# Nanobody substitutions against an Alteromonadales phosphatase

The target is a phosphatase from Alteromonadales, possibly a single domain of it: MVKYLLHLFALTGLYLASVNLVTADETESYSRLSGLENFQVNNESMMSSGQPNQQQFEALQAIGVTKVIDLIPSDRSEESALMAKLGLTYHNIPVVWENPRVEDFEHYVTLMQLSDGNDGITLTHCKLNWRGAAFTYLYRVTQLNESEAIAKKDLLAIWQPDEIWQKFIDDVKAKY

The starting nanobody, numbered sequentially like the target: EVQLVESGGGLVQAGGSLRLSCVASGINVELRLLAWYRQPPGNERDWVATIVAPYTREADSVKGRFTVSRDNAKNTLYLQMNSLEPEDTATYYCWDRANKIWGQGTLVTVSS

Modelled complex:
């Protein structure tokens, strides 16, 4: 009886300690992801968001993100270095807010369709997911033949494109 | 080791409802990206729905009819299927993307 009781206490103690540690880590990771600006799960292989911090990139990696397409212009060397450290595939398309170009979307299509030997999830991000919402919407409609109504609902949940961005959207759709 | 076990499949008439369950072990469903896929007879597996709490996403073909959810206390993922059609006939699989682990599947047959 005492032998089994001591063995049970040891196993219970190890079990409780292991469960608590794992639960605490996973809960923190979940909380960091839920604070991600304008985060969307677009479909089975696409996600979009505002700019993640390092903890949020780690949480995204843990749920299956393997490729990051960053639409922010300017110097992205800090994010590029972080992606290399984490082992995430990283590309930057500097999409100028006041002048989005059809060529930026053509580049996006190329990167989205690039065979890298990996069936992971691609995250598209910018600062607030305004550029990202437009690019993921366009990709889903023009390249994946997803329903216009459903893809547009995701875009409009983030923002209503202004005159410049609506013209960009129209120009992309005219090409495809 | 990660293990996913689906249940709740069966025969149902068109317009009917079923709730599928996926009991997980070796992972915490609250903190993982989990998905439902289905394989119609003689076809490839098709994506049905994803949950990465608190976010969910359903495929266009089932949107408005199917709802993915979870019960963290039971470490279980659910698929509520309403307004079933014969085209929904398939083996339904639970998928843990990070570990690339499938369940064994549960068969749903929708009769006309």
């Amino acid at each position: 009886m005492v032998k089994y009781l001591l063995h049970l206490f040891a196993l219970t103690g190890l079990y409780l300690a292991s469960v608590n540690l794992v639960t605490a880590d996973e809960t923190e990771s979940y909380s960091r992801l839920s604070g991600l600006e304008n985060f969307q799960v677009n479909n089975e292989s696409m996600m979009s968001s505002g700019q993640p911090n390092q903890q949020q990139f780690e949480a995204l990696q843990a749920i299956g993100v393997t490729k990051v397409i960053d639409l922010i212009p300017s110097d992205r060397s800090e994010e590029s270095a972080l992606m290399a450290k984490l082992g995430l595939t990283y590309h930057n398309i500097p999409v100028v807010w006041e002048n989005p170009r059809v060529e930026d979307f053509e580049h996006y299509v190329t990167l989205m369709q690039l065979s890298d030997g990996n069936d992971g999830i691609t995250l598209t991000h910018c600062k607030l997911n305004w550029r990202g919402a437009a690019f993921t919407y366009l990709y889903r409609v023009t390249q994946l033949n997803e329903s216009e109504a459903i893809a547009k609902k995701d875009l409009l949940a983030i923002w209503q494109p202004d005159e410049i961005w609506q013209k960009f959207i129209d120009d992309v759709k005219a090409k495809y | 080791e990660v293990q996913l076990v689906e249940s709740g499949g069966g025969l149902v008439q068109a317009g009917g409802s079923l709730r599928l369950s996926c009991v997980a072990s070796g992972i915490n469903v609250e903190l993982r990206l989990l998905a439902w896929y289905r394989q119609p007879p003689g076809n490839e597996r098709d994506w049905v729905a994803t949950i990465v709490a608190p976010y969910t996403r359903e495929a266009d073909s089932v949107k408005g009819r199917f709802t993915v959810s979870r019960d963290n206390a039971k470490n279980t993922l659910y698929l509520q299927m309403n307004s079933l059609e014969p085209e929904d006939t398939a083996t339904y699989y639970c998928w843990d993307r990070a570990n690339k682990i499938w369940g064994q599947g549960t068969l749903v047959t929708v009769s006309s």

Every structure and outcome here reflects how a predictive model sees the interface, and none comes from a laboratory measurement.

## CDR1 and the target's Ile63

The binder's Leu33, in CDR1, rests against the target's Ile63, while Ala53 in CDR2 has no consistent partner. What happens when L33I and A53F are made together?

The mutant is predicted to bind more weakly, so the starting design remains the parent. No reliable pose emerges. Isoleucine branches closer to the backbone than leucine and may fit differently, but the bulky phenylalanine could also be responsible.

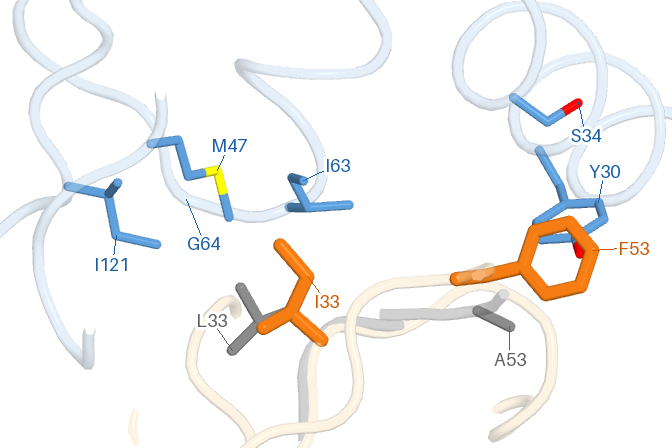
L33I and A53F overlaid on the parent's pose near target Tyr30 and Ile63, with old side chains gray, new ones orange and target residues blue. Only one of the repeated predictions is pictured each time, with dashes for its possible hydrogen bonds; the description keeps to bonds found in a majority of the models.

The binder's Leu31, also in CDR1, lies against the target's Tyr30. How does L31G fare alongside L33I, the substitution at the Ile63 contact?

Predicted binding is weaker, and the complex cannot be modelled with confidence. Glycine offers the tyrosine ring no side chain and makes the loop more flexible, either of which could add to any cost of L33I.

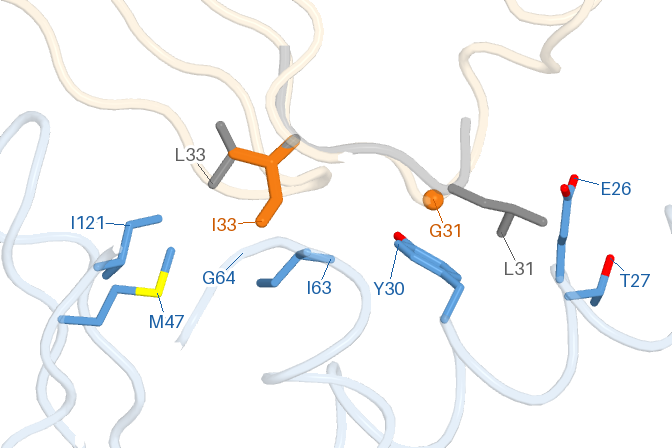
L31G and L33I overlaid on the parent's pose near target Tyr30 and Ile63.

Between these leucines, the binder's Arg32 grazes the target's Ala62. What if R32L accompanies L33I instead?

Predicted affinity decreases, again without a dependable pose. The shared L33I is a plausible cause of these losses, although it has not been tested alone.

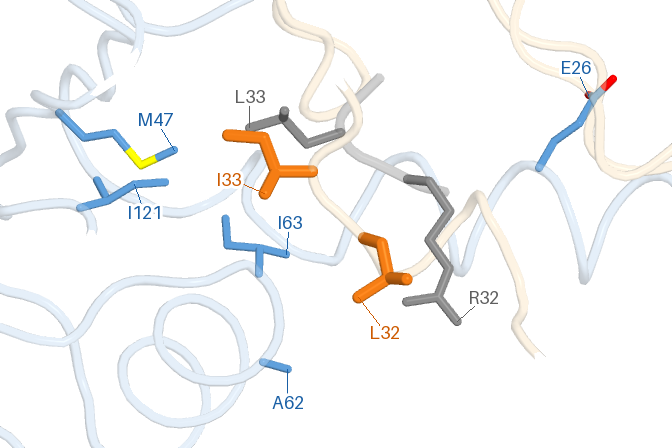
R32L and L33I with target Glu26, Ala62 and Ile63.

What does L33Q do by itself to the binder's contact with target Ile63?

It is predicted to be damaging, and the binder's placement becomes uncertain. Here the loss belongs to position 33. Glutamine's polar amide is probably a poor substitute for leucine beside a hydrocarbon side chain.

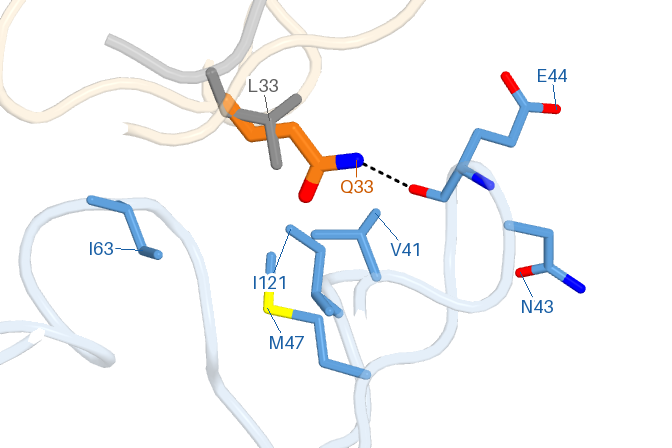
L33Q with target Met47, Ile63 and Ile121.

L31V and L33P replace the binder leucines that touch target Tyr30 and Ile63 with smaller nonpolar residues. What is the effect?

The pair is computed to be unfavorable and yields no trustworthy pose. Both side chains have less reach, and proline also restricts the backbone, so shape may matter as much as hydrophobicity. The parent keeps both leucines.

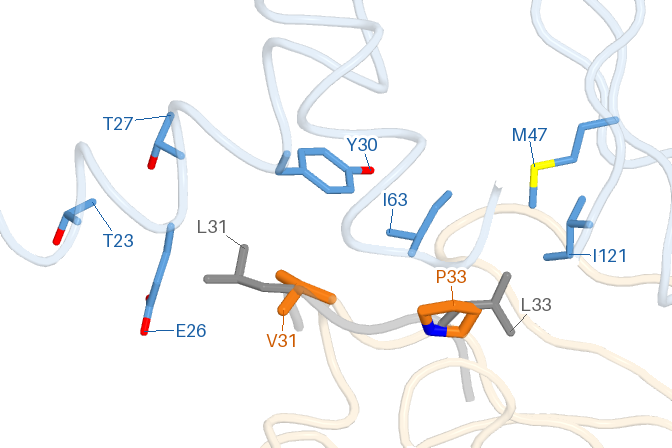
L31V and L33P with target Tyr30 and Ile63.

## The target's Phe39 and the binder's loops

In CDR2, the binder's Tyr55 leans on Phe39, in a target loop. What follows from Y55F, which removes only a hydroxyl group?

Predicted affinity increases, and this mutant becomes the parent. Phe55 keeps the Phe39 contact. Hydrogen bonds appear elsewhere, from binder Tyr37 to target Glu44 and from binder Arg57 to the backbone of target Val41. A purely nonpolar ring may settle better here, letting the rest of the interface adjust.

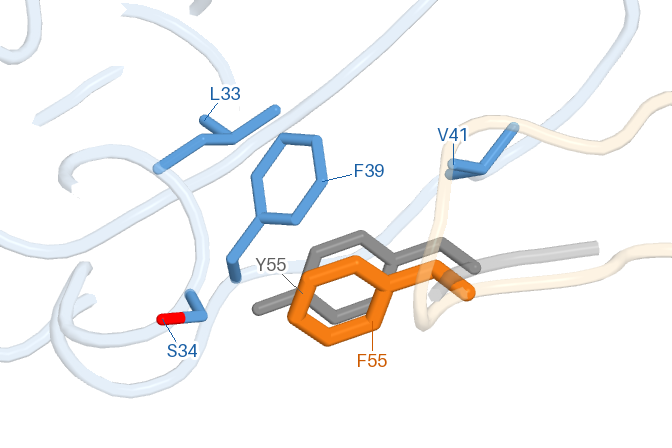
Y55F with target Leu33, Phe39 and Val41.

The binder's Phe55 now meets target Phe39, and its Arg32 still skims target Ala62. How do R32F and F55K perform together?

The mutant is predicted to bind far more weakly and has no reliable pose. A charged, flexible lysine probably cannot replace the ring against Phe39, though R32F may share the blame.

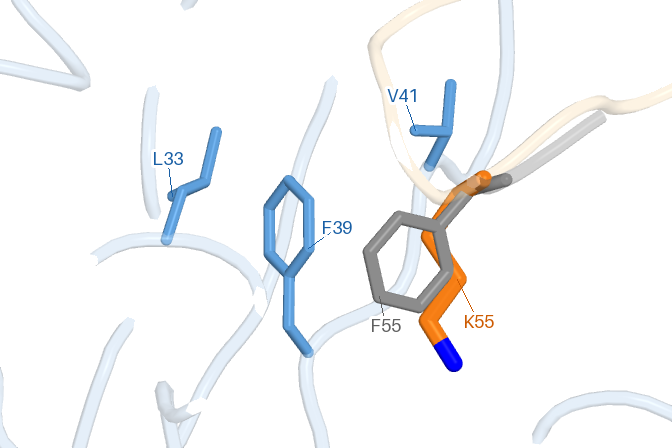
F55K with target Leu33, Phe39 and Val41.

Neither Val29 nor Glu30, in the binder's CDR1, touches the target consistently. What is the result of V29L with E30V?

Predicted binding is weaker, with no convincing placement of the binder. Direct contacts do not explain this; the substitutions may alter the shape of the loop.

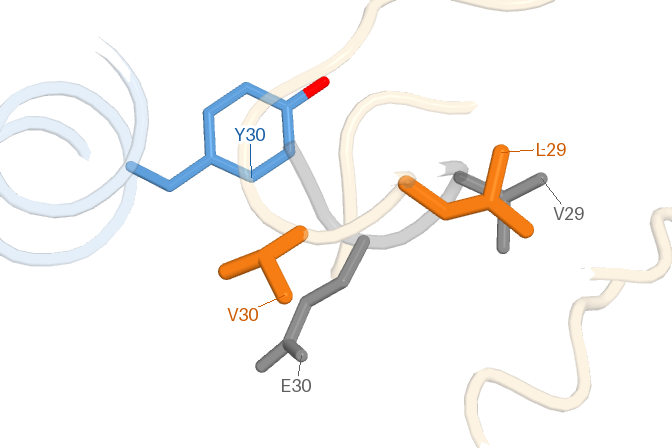
V29L and E30V overlaid on the parent's pose near target Tyr30.

The binder's Lys100, in CDR3, forms a salt bridge with target Asp119, while its Arg32 brushes target Ala62. What do R32H and K100D do?

They are predicted to be severely damaging, and the pose is uncertain. K100D would replace an attractive charge pair with neighboring negative charges, a likely cost, although the two substitutions are not separated. The parent still carries only Y55F.

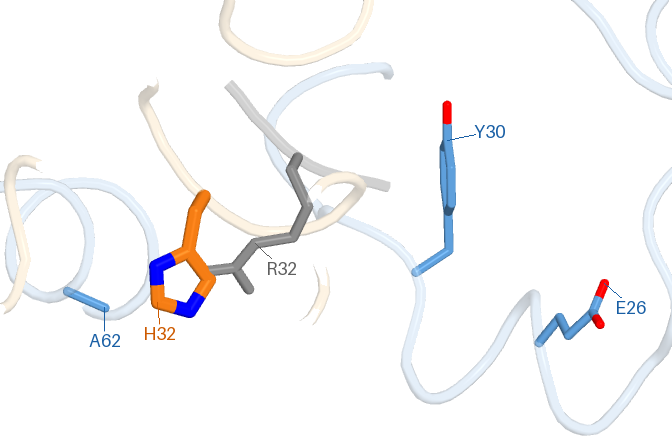
R32H with target Glu26, Tyr30 and Ala62.

## The target's Tyr30 helix and Val41 strand

The parent's Leu31 touches target Glu26 and Tyr30. Its Arg57, in CDR2, lies against target Val41, hydrogen-bonds to that residue's backbone and forms a salt bridge with Asp154, but also sits near the positive Arg140. What comes of L31F with R57A?

The mutant is predicted to bind more tightly and takes over as parent. Phe31 contacts Tyr30, and Ala57 retains only the packing on Val41. Binder Tyr37 now packs against target Glu44, and binder Asp60 regains a hydrogen bond to the backbone of target Ser147. A broader ring against Tyr30, relief from repulsion by Arg140, or both may outweigh the lost polar bonds.

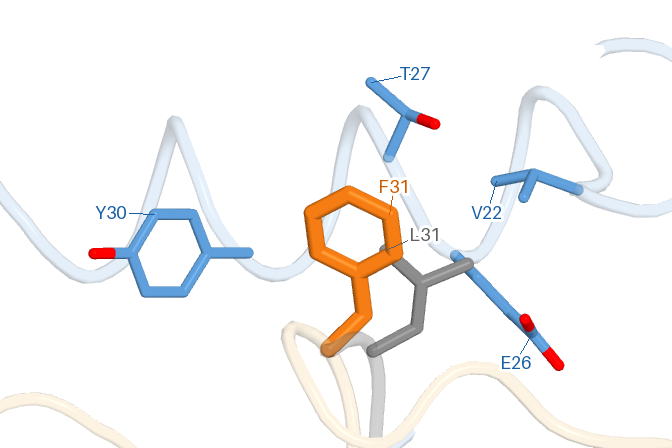
L31F with target Glu26, Thr27 and Tyr30.

How does F55M, which swaps the binder's ring at target Phe39 for a flexible nonpolar chain, compare with the parent?

It is computed to be unfavorable, and Phe55 stays. Met55 still reaches Phe39, so merely making contact is not enough. The results at this position suggest a preference for a flat, rigid ring without a polar tip.

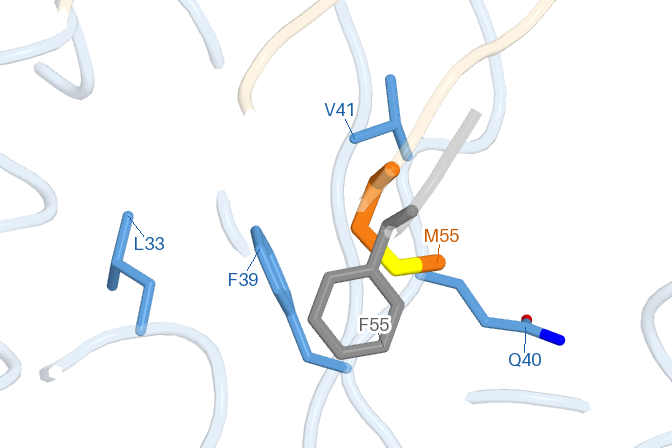
F55M with target Leu33, Phe39 and Val41.

In the present parent, Arg32 forms a salt bridge with target Glu26, and Ala98 in CDR3 only just reaches target Ala62. What happens with R32H and A98Q?

The combination is predicted to be advantageous, and both substitutions carry forward. His32 has no steady partner, and binder Arg97 loses its hydrogen bond to the backbone of target Glu44. However, Gln98 packs against both Ala62 and Ile63, and this added coverage may explain the gain. The result also makes K100D the likelier culprit in the earlier R32H mutant, though the parent was different then.

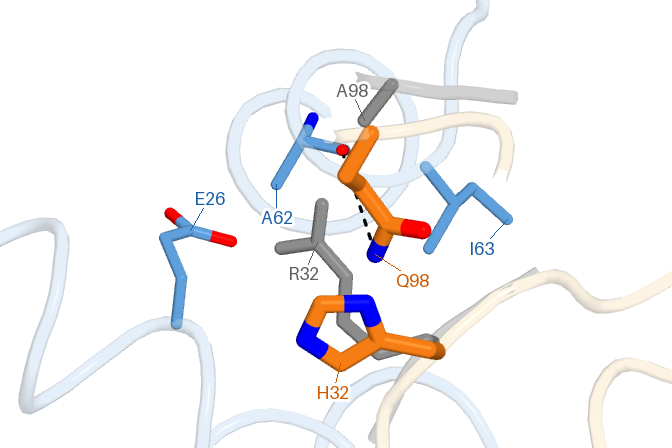
R32H and A98Q with target Glu26, Ala62 and Ile63.

In CDR2, the binder's Ala53 makes slight contact with target Tyr30, and Pro54 has no regular partner. What is the effect of A53M with P54E?

Predicted binding is much stronger, making this mutant the parent. Met53 lies along the target helix, touching its Tyr30, Ser31 and Leu33, while Glu54 just grazes its Ser34. Methionine probably fills space that alanine left empty, and may adapt better than the rigid phenylalanine tried earlier alongside L33I. Removing the proline could also help by freeing the loop.

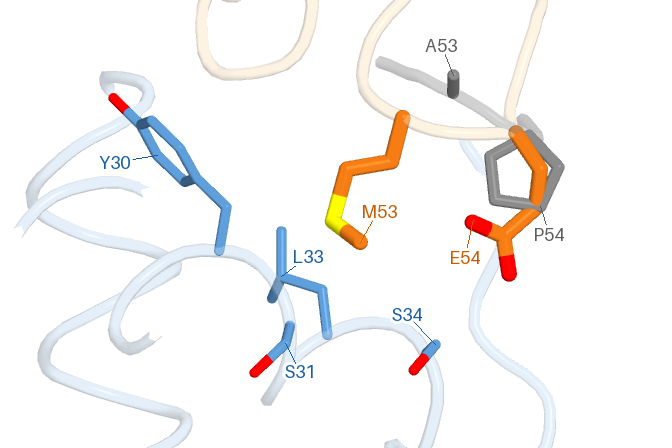
A53M and P54E with target Tyr30, Ser31, Leu33 and Ser34.

## CDR1 and CDR3

The binder's Asn28, in CDR1, lightly touches target Glu26, and its Leu33 now makes only glancing contacts with target Met47, Ile63 and Ile121. How do N28P and L33S fare?

Predicted affinity decreases sharply. Pro28 has no consistent contact, while Ser33 packs on Ile63 alone. Leucine may be filling a nonpolar space, or supporting its own loop, in a way that small, polar serine cannot. The proline might distort CDR1 as well.

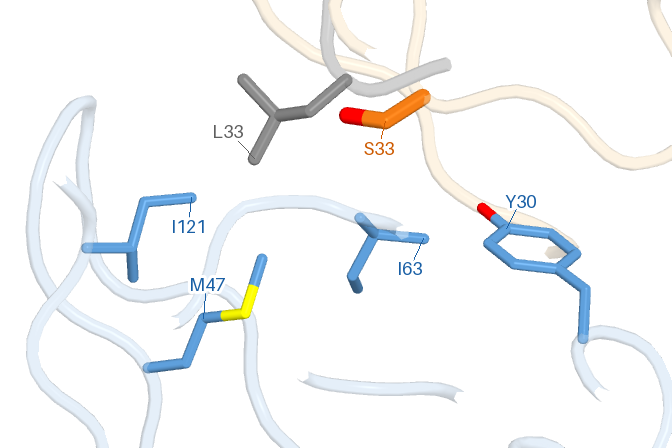
L33S with target Met47, Ile63 and Ile121.

The parent's Phe31 covers target Glu26, Thr27 and Tyr30. Its Arg97, in CDR3, hydrogen-bonds to the backbone of target Asp119 and rests on Ile121. What do F31N and R97V bring?

The pair is computed to be highly unfavorable. Asn31 touches Glu26 and makes a backbone hydrogen bond to Tyr30, but no longer packs on Thr27 or Tyr30. Val97 loses both of arginine's contacts and scarcely reaches Ile63. One new hydrogen bond apparently cannot make up for these losses.

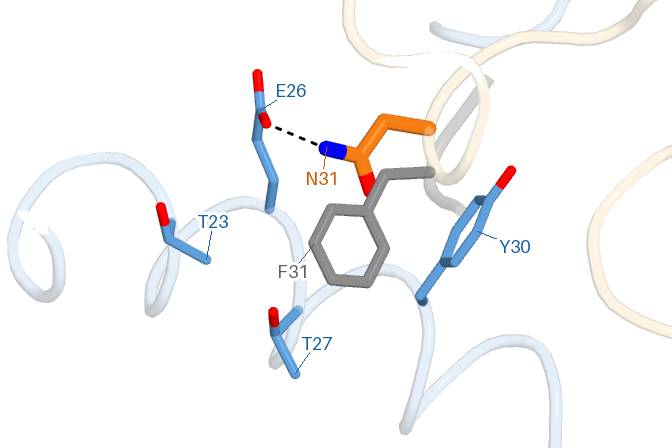
F31N with target Glu26, Thr27 and Tyr30.

With the parent's Arg97 still engaging target Asp119 and Ile121, and its Gln98 against target Ile63, what results from R97A and Q98L?

The mutant is predicted to bind much more weakly, leaving the parent unchanged. Ala97 only skims Ile63, and Leu98 packs on Ala62 instead of Ile63. Both mutants lacking Arg97 fare badly, suggesting that its length and hydrogen bonding matter, although neither isolates it.

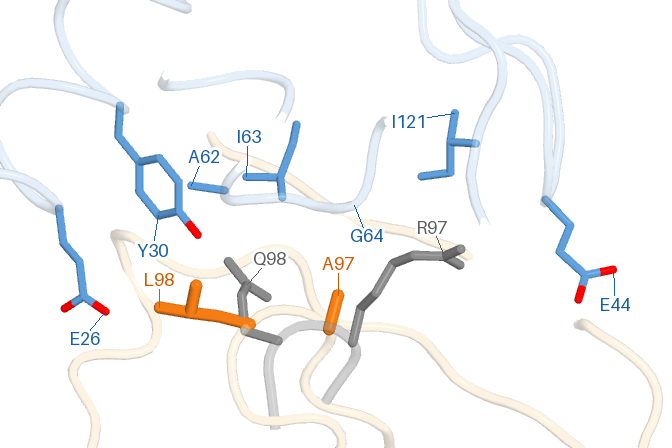
R97A and Q98L with target Ala62, Ile63 and Ile121.

## The interface as a whole

The best design carries L31F, R32H, A53M, P54E, Y55F, R57A and A98Q. It has a confidently modelled interface and is predicted to bind far more tightly than the starting nanobody.

Its sequence is: EVQLVESGGGLVQAGGSLRLSCVASGINVEFHLLAWYRQPPGNERDWVATIVMEFTAEADSVKGRFTVSRDNAKNTLYLQMNSLEPEDTATYYCWDRQNKIWGQGTLVTVSS

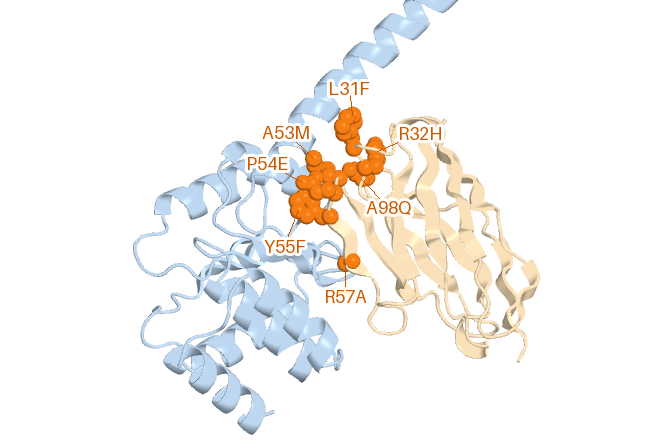
The whole final complex, with the target pale blue, the binder pale orange and side chains that differ from the start as orange spheres.

The predictions favor broad nonpolar coverage of the target's Tyr30 helix, supplied by an aromatic ring at binder position 31 and a long, flexible methionine at 53. At 55 they prefer phenylalanine to tyrosine or methionine against target Phe39. Near target Ile63, they favor keeping the binder's Leu33, with Val52 and the long, neutral Gln98 covering that residue. Small Ala57 is enough to meet target Val41, alongside binder Thr50.

The favored design also keeps its polar anchors: Arg97 to the backbone of target Asp119, Tyr37 to target Glu44 and Asp60 to target Ser147. In the framework, Trp47 packs on target Asn43 and Glu44, and Lys63 on target Ile150, though no framework position was varied.

The predictions argue against replacing binder Leu33, placing small residues at 31 or 97, putting lysine against target Phe39, or introducing a negative charge near target Asp119. Apart from L33Q and the single substitutions at 55, these lessons come from paired changes, so each position's share remains an inference.